# A nanobody against a VapC family ribonuclease

The target is a VapC toxin family PIN domain ribonuclease from Cytophagales.

Target sequence: MAKPINFLLDSNIWLERLLEQEKSEEVGQLLATVPAHQLGISDFSLHSIGVILFKLKRAELFNRFITDLFSEGNVMLYRLSVNEHVTMLDVSSRYNLDFDDSYQYQLTKRNGLEFVTFDSDFNRTDLMPLSPLTALELFRKL

Starting nanobody, numbered sequentially: QVQLQESGGGLVQAGGSLRLSCAASGNEFDLALIGWYRQAPGKEREFVAAIVTSGATEYADSVKGRFTISRDNAKNTVYLQMNSLKPEDTAVYYCASRRNLYWGQGTQVTVSS

The two are predicted to dock like this:
Amino acid sequence: MAKPINFLLDSNIWLERLLEQEKSEEVGQLLATVPAHQLGISDFSLHSIGVILFKLKRAELFNRFITDLFSEGNVMLYRLSVNEHVTMLDVSSRYNLDFDDSYQYQLTKRNGLEFVTFDSDFNRTDLMPLSPLTALELFRKL
Amino acid sequence: QVQLQESGGGLVQAGGSLRLSCAASGNEFDLALIGWYRQAPGKEREFVAAIVTSGATEYADSVKGRFTISRDNAKNTVYLQMNSLKPEDTAVYYCASRRNLYWGQGTQVTVSS
Repeated sequence: MAKPINFLLDSNIWLERLLEQEKSEEVGQLLATVPAHQLGISDFSLHSIGVILFKLKRAELFNRFITDLFSEGNVMLYRLSVNEHVTMLDVSSRYNLDFDDSYQYQLTKRNGLEFVTFDSDFNRTDLMPLSPLTALELFRKL
Repeated sequence: QVQLQESGGGLVQAGGSLRLSCAASGNEFDLALIGWYRQAPGKEREFVAAIVTSGATEYADSVKGRFTISRDNAKNTVYLQMNSLKPEDTAVYYCASRRNLYWGQGTQVTVSS
């Protein structure tokens, strides 16, 4: 049997599905196939998505999103501890990342996750960033 | 245990081509995803390309259209075909297993103008 694998999905992955953007269907395939407890979202992403959806006057969509992830599913919520924030400057400076990307980087590394993103900024790092389709292929092979 | 060994680096003129090889051995779980990274002098390692045993691939934007990653599952070998090489591609190239748990020793690629 394949060993467990755990994914952290960047904010742009969740938003692609929520706003039905160009690659919504490939995100949907990943979300439908991987068990919810092997999918993750950072507290930062959750809050960023909330800010965006409220600005778009789509607050009902945010409520449904929360219900789907946590009331209906068992999606993992990842956060850095207070002390873990102290190293953010080092990551940001090393890879020329903003705060958002540095936070996701730290969570990915500290929790041994596979990182799913559309953001090319992570190519500057030692992460192995995956598209939703490649992540799905990796999951199916394990 | 996983073992990764790169080969195929060298000196090449700008516009030229090289093919790197990564000979891999280990368990199916760790070898399911193998990637290439590179590190230029004075910089951190950066992602270049990755491939799943199924053939699914990812590429860094800076190499898309010029580099092709492939694998021969029968030989447990991953290849990086590098075309249209530029001086900024000069680096030590590393292959790495899933989650970057195991790395090779690297192979030097130098692109002269």

All structures and binding changes here come from a model's assessment of each variant's interface, not from experiment.

## The CDR1 edge

The first mutant, p.Phe29Asp in CDR1, is predicted to strengthen binding. Phe29 lies against the target's Lys3 and Leu142, while Asp29 touches only Leu142. The binder's Ala32 also leaves Leu142, and its Arg99 loses a hydrogen bond to the target's Gly112 backbone. These losses do not explain the gain, though an acid may suit the neighborhood of Lys3. The edit is carried forward in the new best design so far.

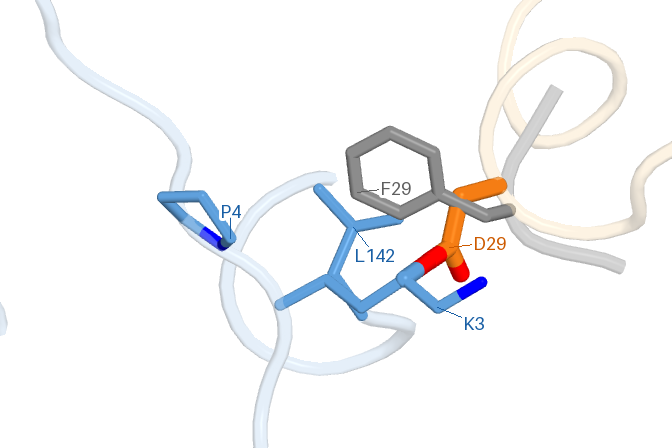
The p.Phe29Asp edit near Lys3, Pro4 and Leu142, with the old side chain gray, the new one orange and target residues blue. Each close-up shows one of several predicted models, with close polar atoms joined by dashes; only those that persist from model to model count as bonds in the text.

## CDR2 and the surface from Met128 to Lys141

In CDR2, p.Ala50Phe is predicted to weaken binding relative to the best design so far. Ala50 rests on the target's Met128, whereas the ring reaches Leu130 and Thr134. Despite new CDR3 contacts, the binder's Leu33 and Tyr37 lose packing partners, suggesting that the added bulk disturbs the fit.

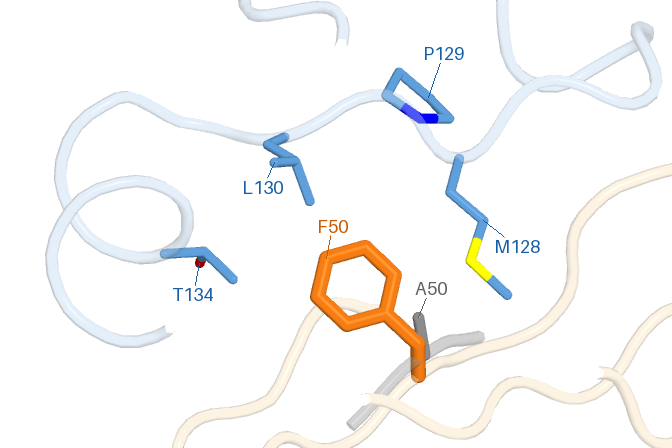
The p.Ala50Phe edit with target Met128, Leu130 and Thr134.

A smaller substitution, p.Ala50Thr, is also predicted to destabilize the complex. Threonine keeps the Met128 contact, but the binder's Phe47, Glu58 and Ala60 each lose one. Even a small branched side chain seems to crowd this spot, so Ala50 stays.

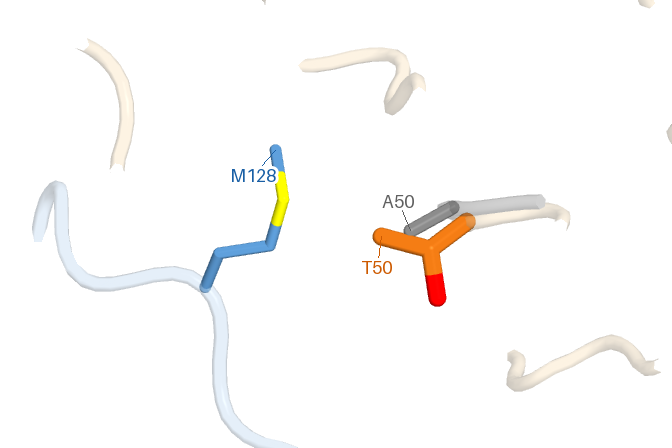
The p.Ala50Thr edit beside target Met128.

With p.Glu58Thr, at the end of CDR2, binding is predicted to weaken sharply. Glu58 packs along the target's Leu130, Ser131 and Thr134, hydrogen bonding to Thr134 and to both the side chain and backbone of Ser131. Threonine retains only a bond to Thr134, probably because it is too short to span this polar site.

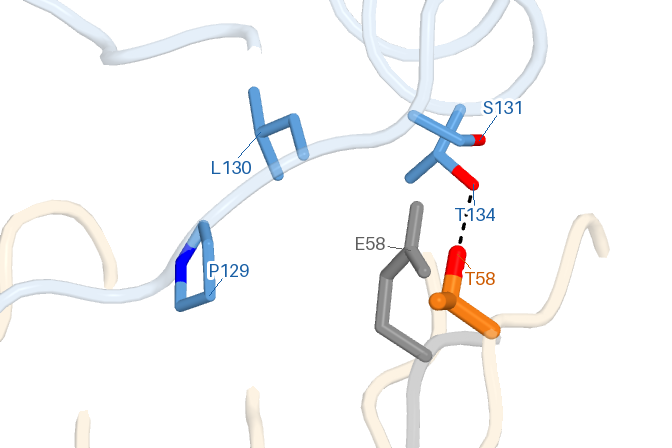
The p.Glu58Thr edit with target Leu130, Ser131 and Thr134.

The CDR2 edit p.Ser54Met is predicted to weaken binding. Ser54 sits against the target's Lys141, while methionine merely grazes Glu137. The binder's Thr53 picks up Lys141, but a long, nonpolar side chain appears poorly suited to these charged neighbors.

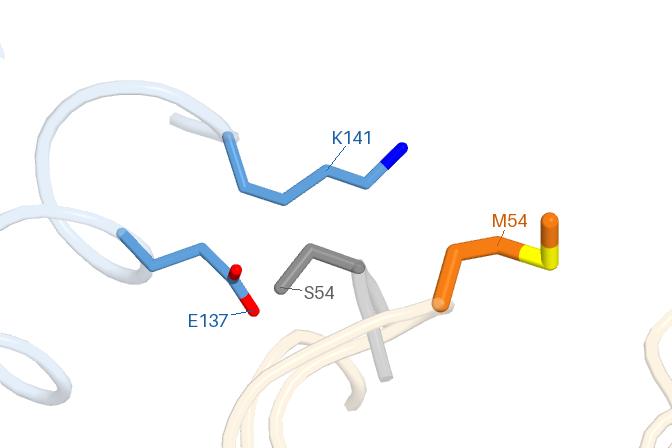
The p.Ser54Met edit near target Glu137 and Lys141.

Back at position 58, p.Glu58Leu is predicted to destabilize the complex severely. The model finds no reliable binding arrangement, so new contacts cannot be assigned. Leucine's side chain cannot form glutamate's hydrogen bonds to the target's Ser131 and Thr134, which supports the idea that this site needs polarity as well as reach.

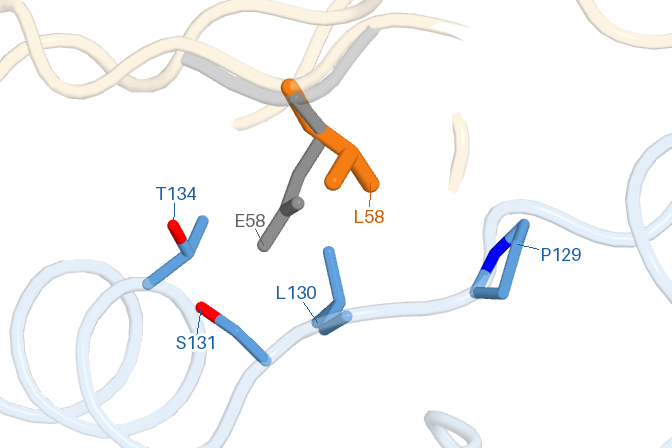
The p.Glu58Leu mutant laid onto the earlier design's pose, with target Leu130, Ser131 and Thr134.

## Across the three CDRs

Predicted binding is essentially unchanged by p.Ile34Val in CDR1. Both side chains only brush the target's Met128, so removing one carbon presumably costs little. With no clear gain, the best design so far keeps Ile34.

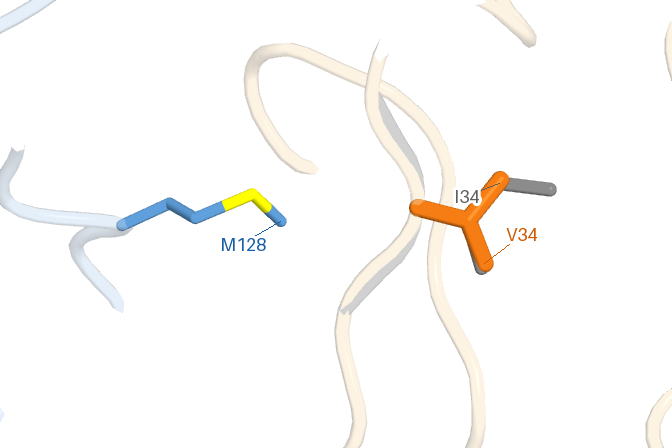
The p.Ile34Val edit near target Met128.

In CDR3, p.Arg99Lys likewise leaves the complex's predicted stability about the same. Lysine keeps arginine's positive charge and its contact with the target's Gly112, and adds Glu114, while the binder's Glu46 and Ala60 lose contacts. Either basic residue seems acceptable, and Arg99 remains.

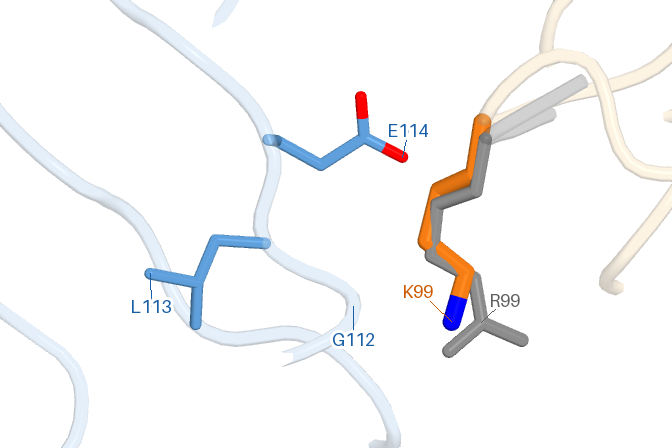
The p.Arg99Lys edit with target Gly112, Leu113 and Glu114.

Adding a carbon in CDR2 with p.Val52Ile is predicted to weaken binding. Val52 contacts the target's Leu138 and Lys141, and isoleucine extends this to Thr134 and Glu137. However, the binder's Leu33 loses Leu130, and Glu58 no longer packs against Ser131. Extra contacts at one position may come at the expense of its neighbors.

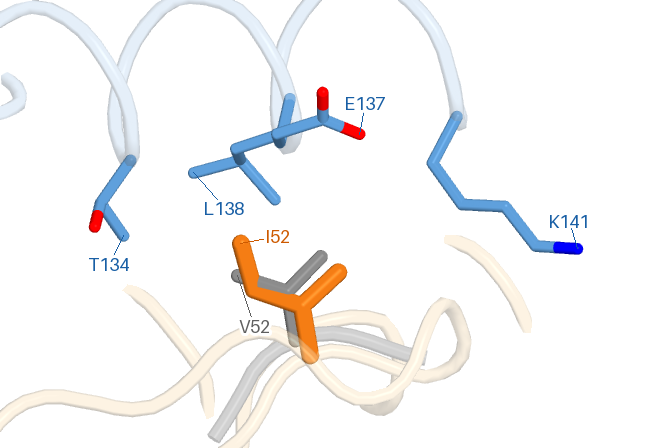
The p.Val52Ile edit among target Thr134, Glu137, Leu138 and Lys141.

Further along CDR2, p.Ala56Leu is predicted to destabilize the complex. Alanine touches the target's Glu137, and leucine adds Leu133 and Thr134. The binder's Val52 comes away from Leu138 and Glu58 again loses its packing on Ser131, as though the larger residue props the loop off the target's helix.

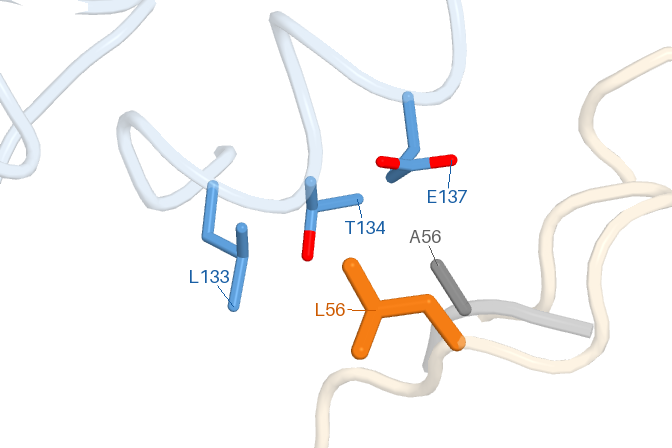
The p.Ala56Leu edit with target Leu133, Thr134 and Glu137.

The mutant p.Val52Ala is predicted to weaken binding greatly. Where valine meets the target's Leu138 and Lys141, alanine makes no consistent contact. The hydrophobic packing against Leu138 probably matters, and a lone methyl group cannot supply it.

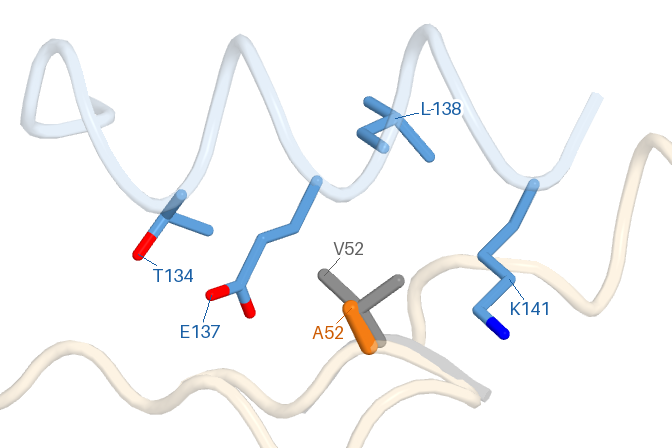
The p.Val52Ala edit facing target Thr134, Glu137, Leu138 and Lys141.

At the end of CDR1, p.Gly35Thr is predicted to destabilize the complex markedly. Gly35 makes only glancing contact with the target's Met128, and the mutant cannot be placed on the target with confidence. Glycine may be valuable for the room it leaves, which a list of contacts would not reveal.

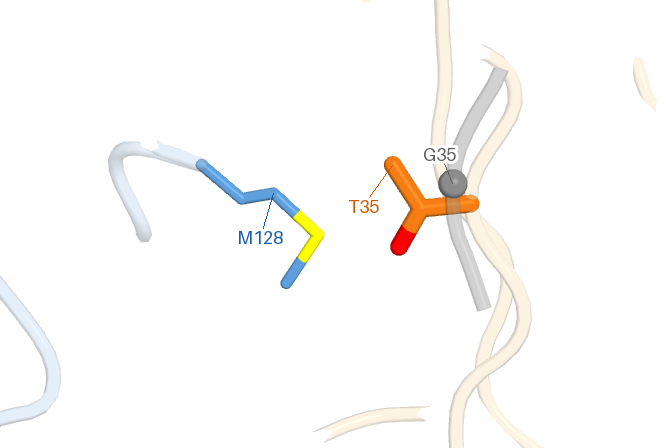
The p.Gly35Thr edit near target Met128.

## CDR3 and the region around Glu114

For p.Asn100Arg, predicted binding holds about level. Asn100 hydrogen bonds to the target's Asp126 backbone; arginine instead forms a salt bridge with Glu114 and lies against Met128, while the binder's Arg99 leaves Gly112. The gains and losses seem to cancel, and Asn100 is retained.

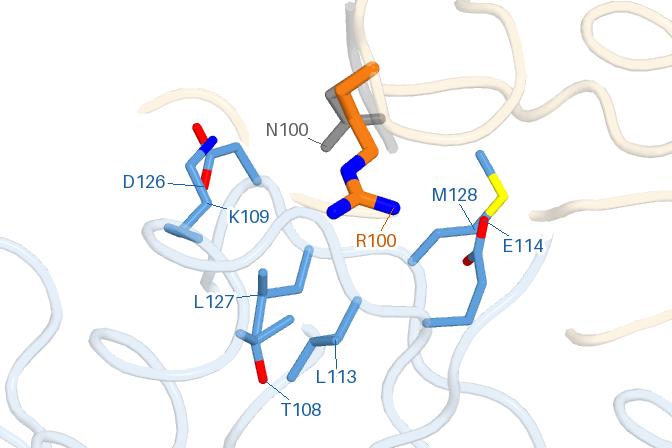
The p.Asn100Arg edit with target Glu114, Asp126 and Met128.

Although it preserves the charge, p.Arg98Lys is predicted to weaken binding substantially. Arg98 forms a salt bridge with the target's Glu114 and packs against Leu138. Lysine does neither, settling on Met128, and the binder's Arg99 loses Gly112. Arginine's greater reach and flat guanidinium group probably let it engage both partners at once.

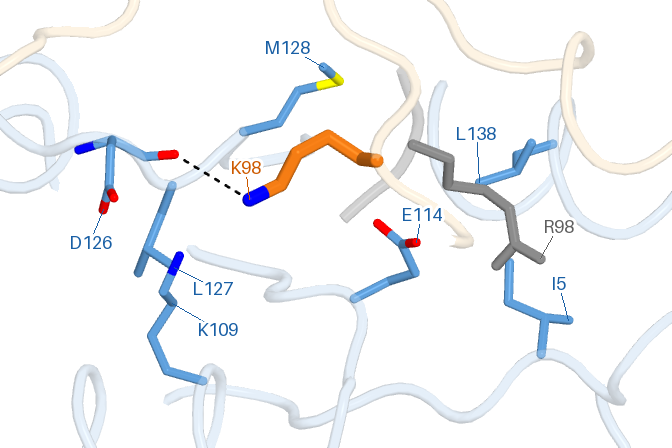
The p.Arg98Lys edit with target Glu114, Met128 and Leu138.

The edit p.Asn100Pro is predicted to destabilize the complex. Proline gives up the bond to the target's Asp126 and finds no lasting replacement, unlike arginine. Other contacts shift too, with the binder's Asp29 and Arg99 reaching the target's Ala2 and Lys3, respectively. Proline's constrained backbone may reshape CDR3.

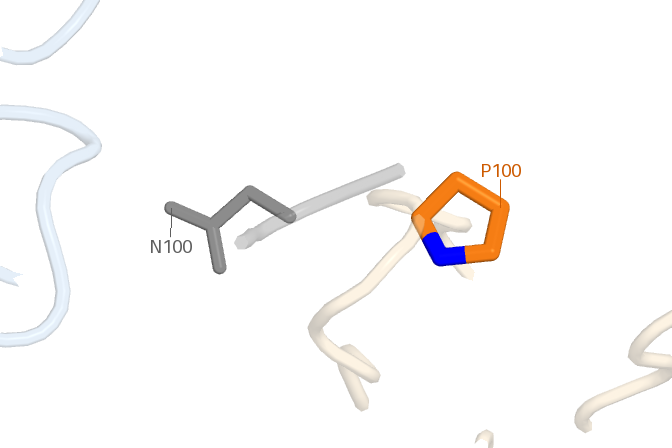
The p.Asn100Pro edit with the old binder laid onto the new pose, where no target residue is close enough to draw.

## The faces opposite Met128 and Leu138

Returning to CDR1, p.Gly35Trp is predicted to weaken binding drastically. No trustworthy arrangement of the complex emerges. Together with the threonine mutant, this suggests little room for a side chain here, whether beside the target's Met128 or within the nanobody itself.

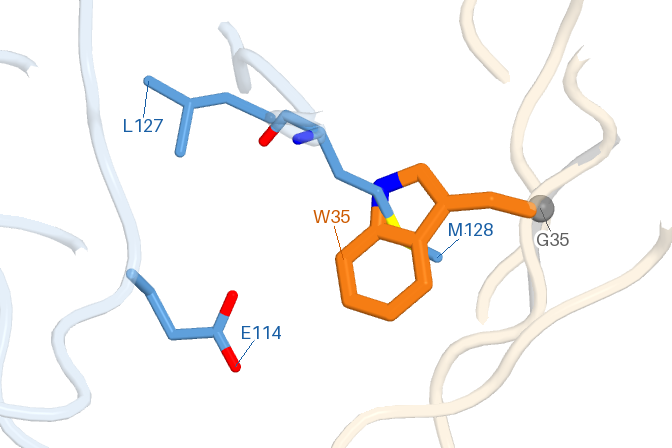
The p.Gly35Trp mutant laid onto the earlier design's pose, with target Glu114, Leu127 and Met128.

In CDR2, p.Val52Tyr is predicted to destabilize the complex strongly. Again the model cannot settle on how the proteins meet. The ring is probably too large for valine's place against the target's Leu138 and Lys141. With alanine and isoleucine also disfavored, the acceptable size range looks narrow.

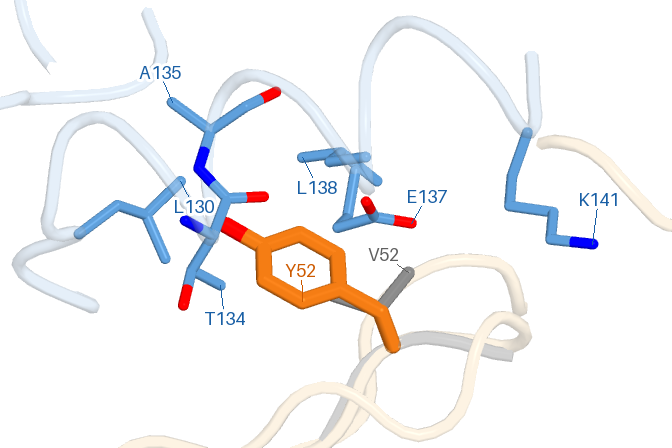
The p.Val52Tyr mutant laid onto the earlier design's pose, with target Thr134, Glu137, Leu138 and Lys141.

Also in CDR2, p.Ala50Gly is predicted to strengthen binding greatly. Alanine packs against the target's Met128, which glycine only skims. The binder's Asp61 gains a backbone hydrogen bond to the target's Asn123, while Leu33 loses Leu130 and Tyr37 loses its packing and hydrogen bond with Leu127. These contacts alone do not account for so large a gain. Since both larger residues fare worse than alanine, removing the methyl may let the surfaces settle together more comfortably. This edit is kept.

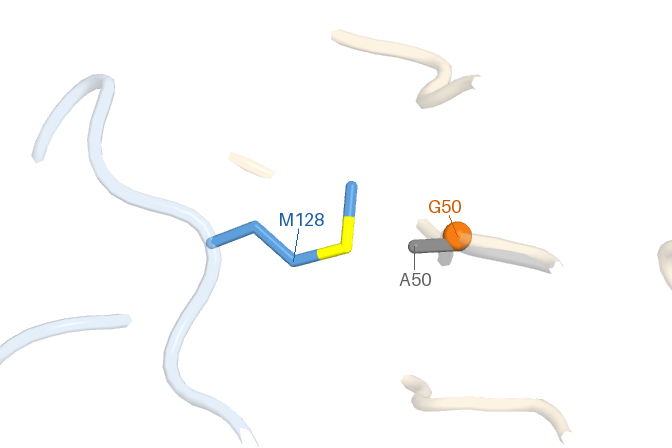
The p.Ala50Gly edit beside target Met128.

## The whole interface

The best design overall combines p.Phe29Asp and p.Ala50Gly. It is predicted to bind much more strongly than the starting nanobody, and its interface is modelled with confidence.

Final sequence: QVQLQESGGGLVQAGGSLRLSCAASGNEDDLALIGWYRQAPGKEREFVAGIVTSGATEYADSVKGRFTISRDNAKNTVYLQMNSLKPEDTAVYYCASRRNLYWGQGTQVTVSS

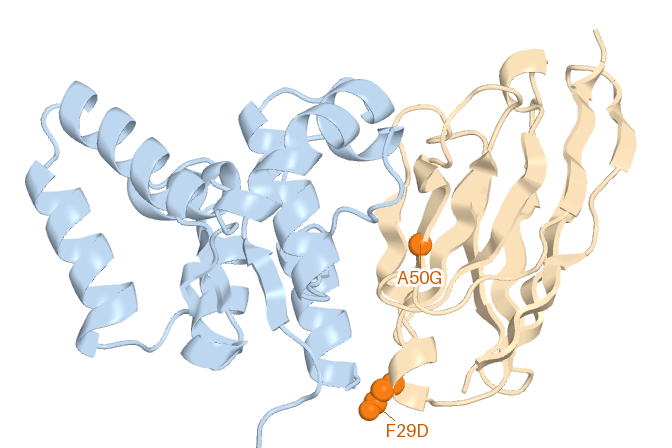
The final complex, with the target pale blue, the binder pale orange and the changed positions, Asp29 and Gly50, as orange spheres.

The predictions favor a binder with three well-matched side chains: glutamate at 58 to hydrogen bond with the target's Ser131 and Thr134, arginine at 98 to pair with Glu114 while touching Leu138, and valine at 52 to pack against Leu138. They also favor glycine at binder positions 35 and 50, opposite Met128, small residues at 54 and 56, and aspartate over phenylalanine at 29. Positions 34, 99 and 100 tolerate some substitution.

The binder's framework contributes as well. Phe47 makes backbone hydrogen bonds with the target's Asn123 and Thr125 and packs against Met128 and Pro129, with further contacts from Tyr37, Glu44, Glu46, Ala60 and Asp61. None of these positions is edited, so their preferences remain unknown.

The predictions argue against adding bulk at 35, 50, 52, 54 or 56, shrinking Val52, replacing Glu58 with a shorter or nonpolar residue, exchanging Arg98 for lysine, and placing proline at 100.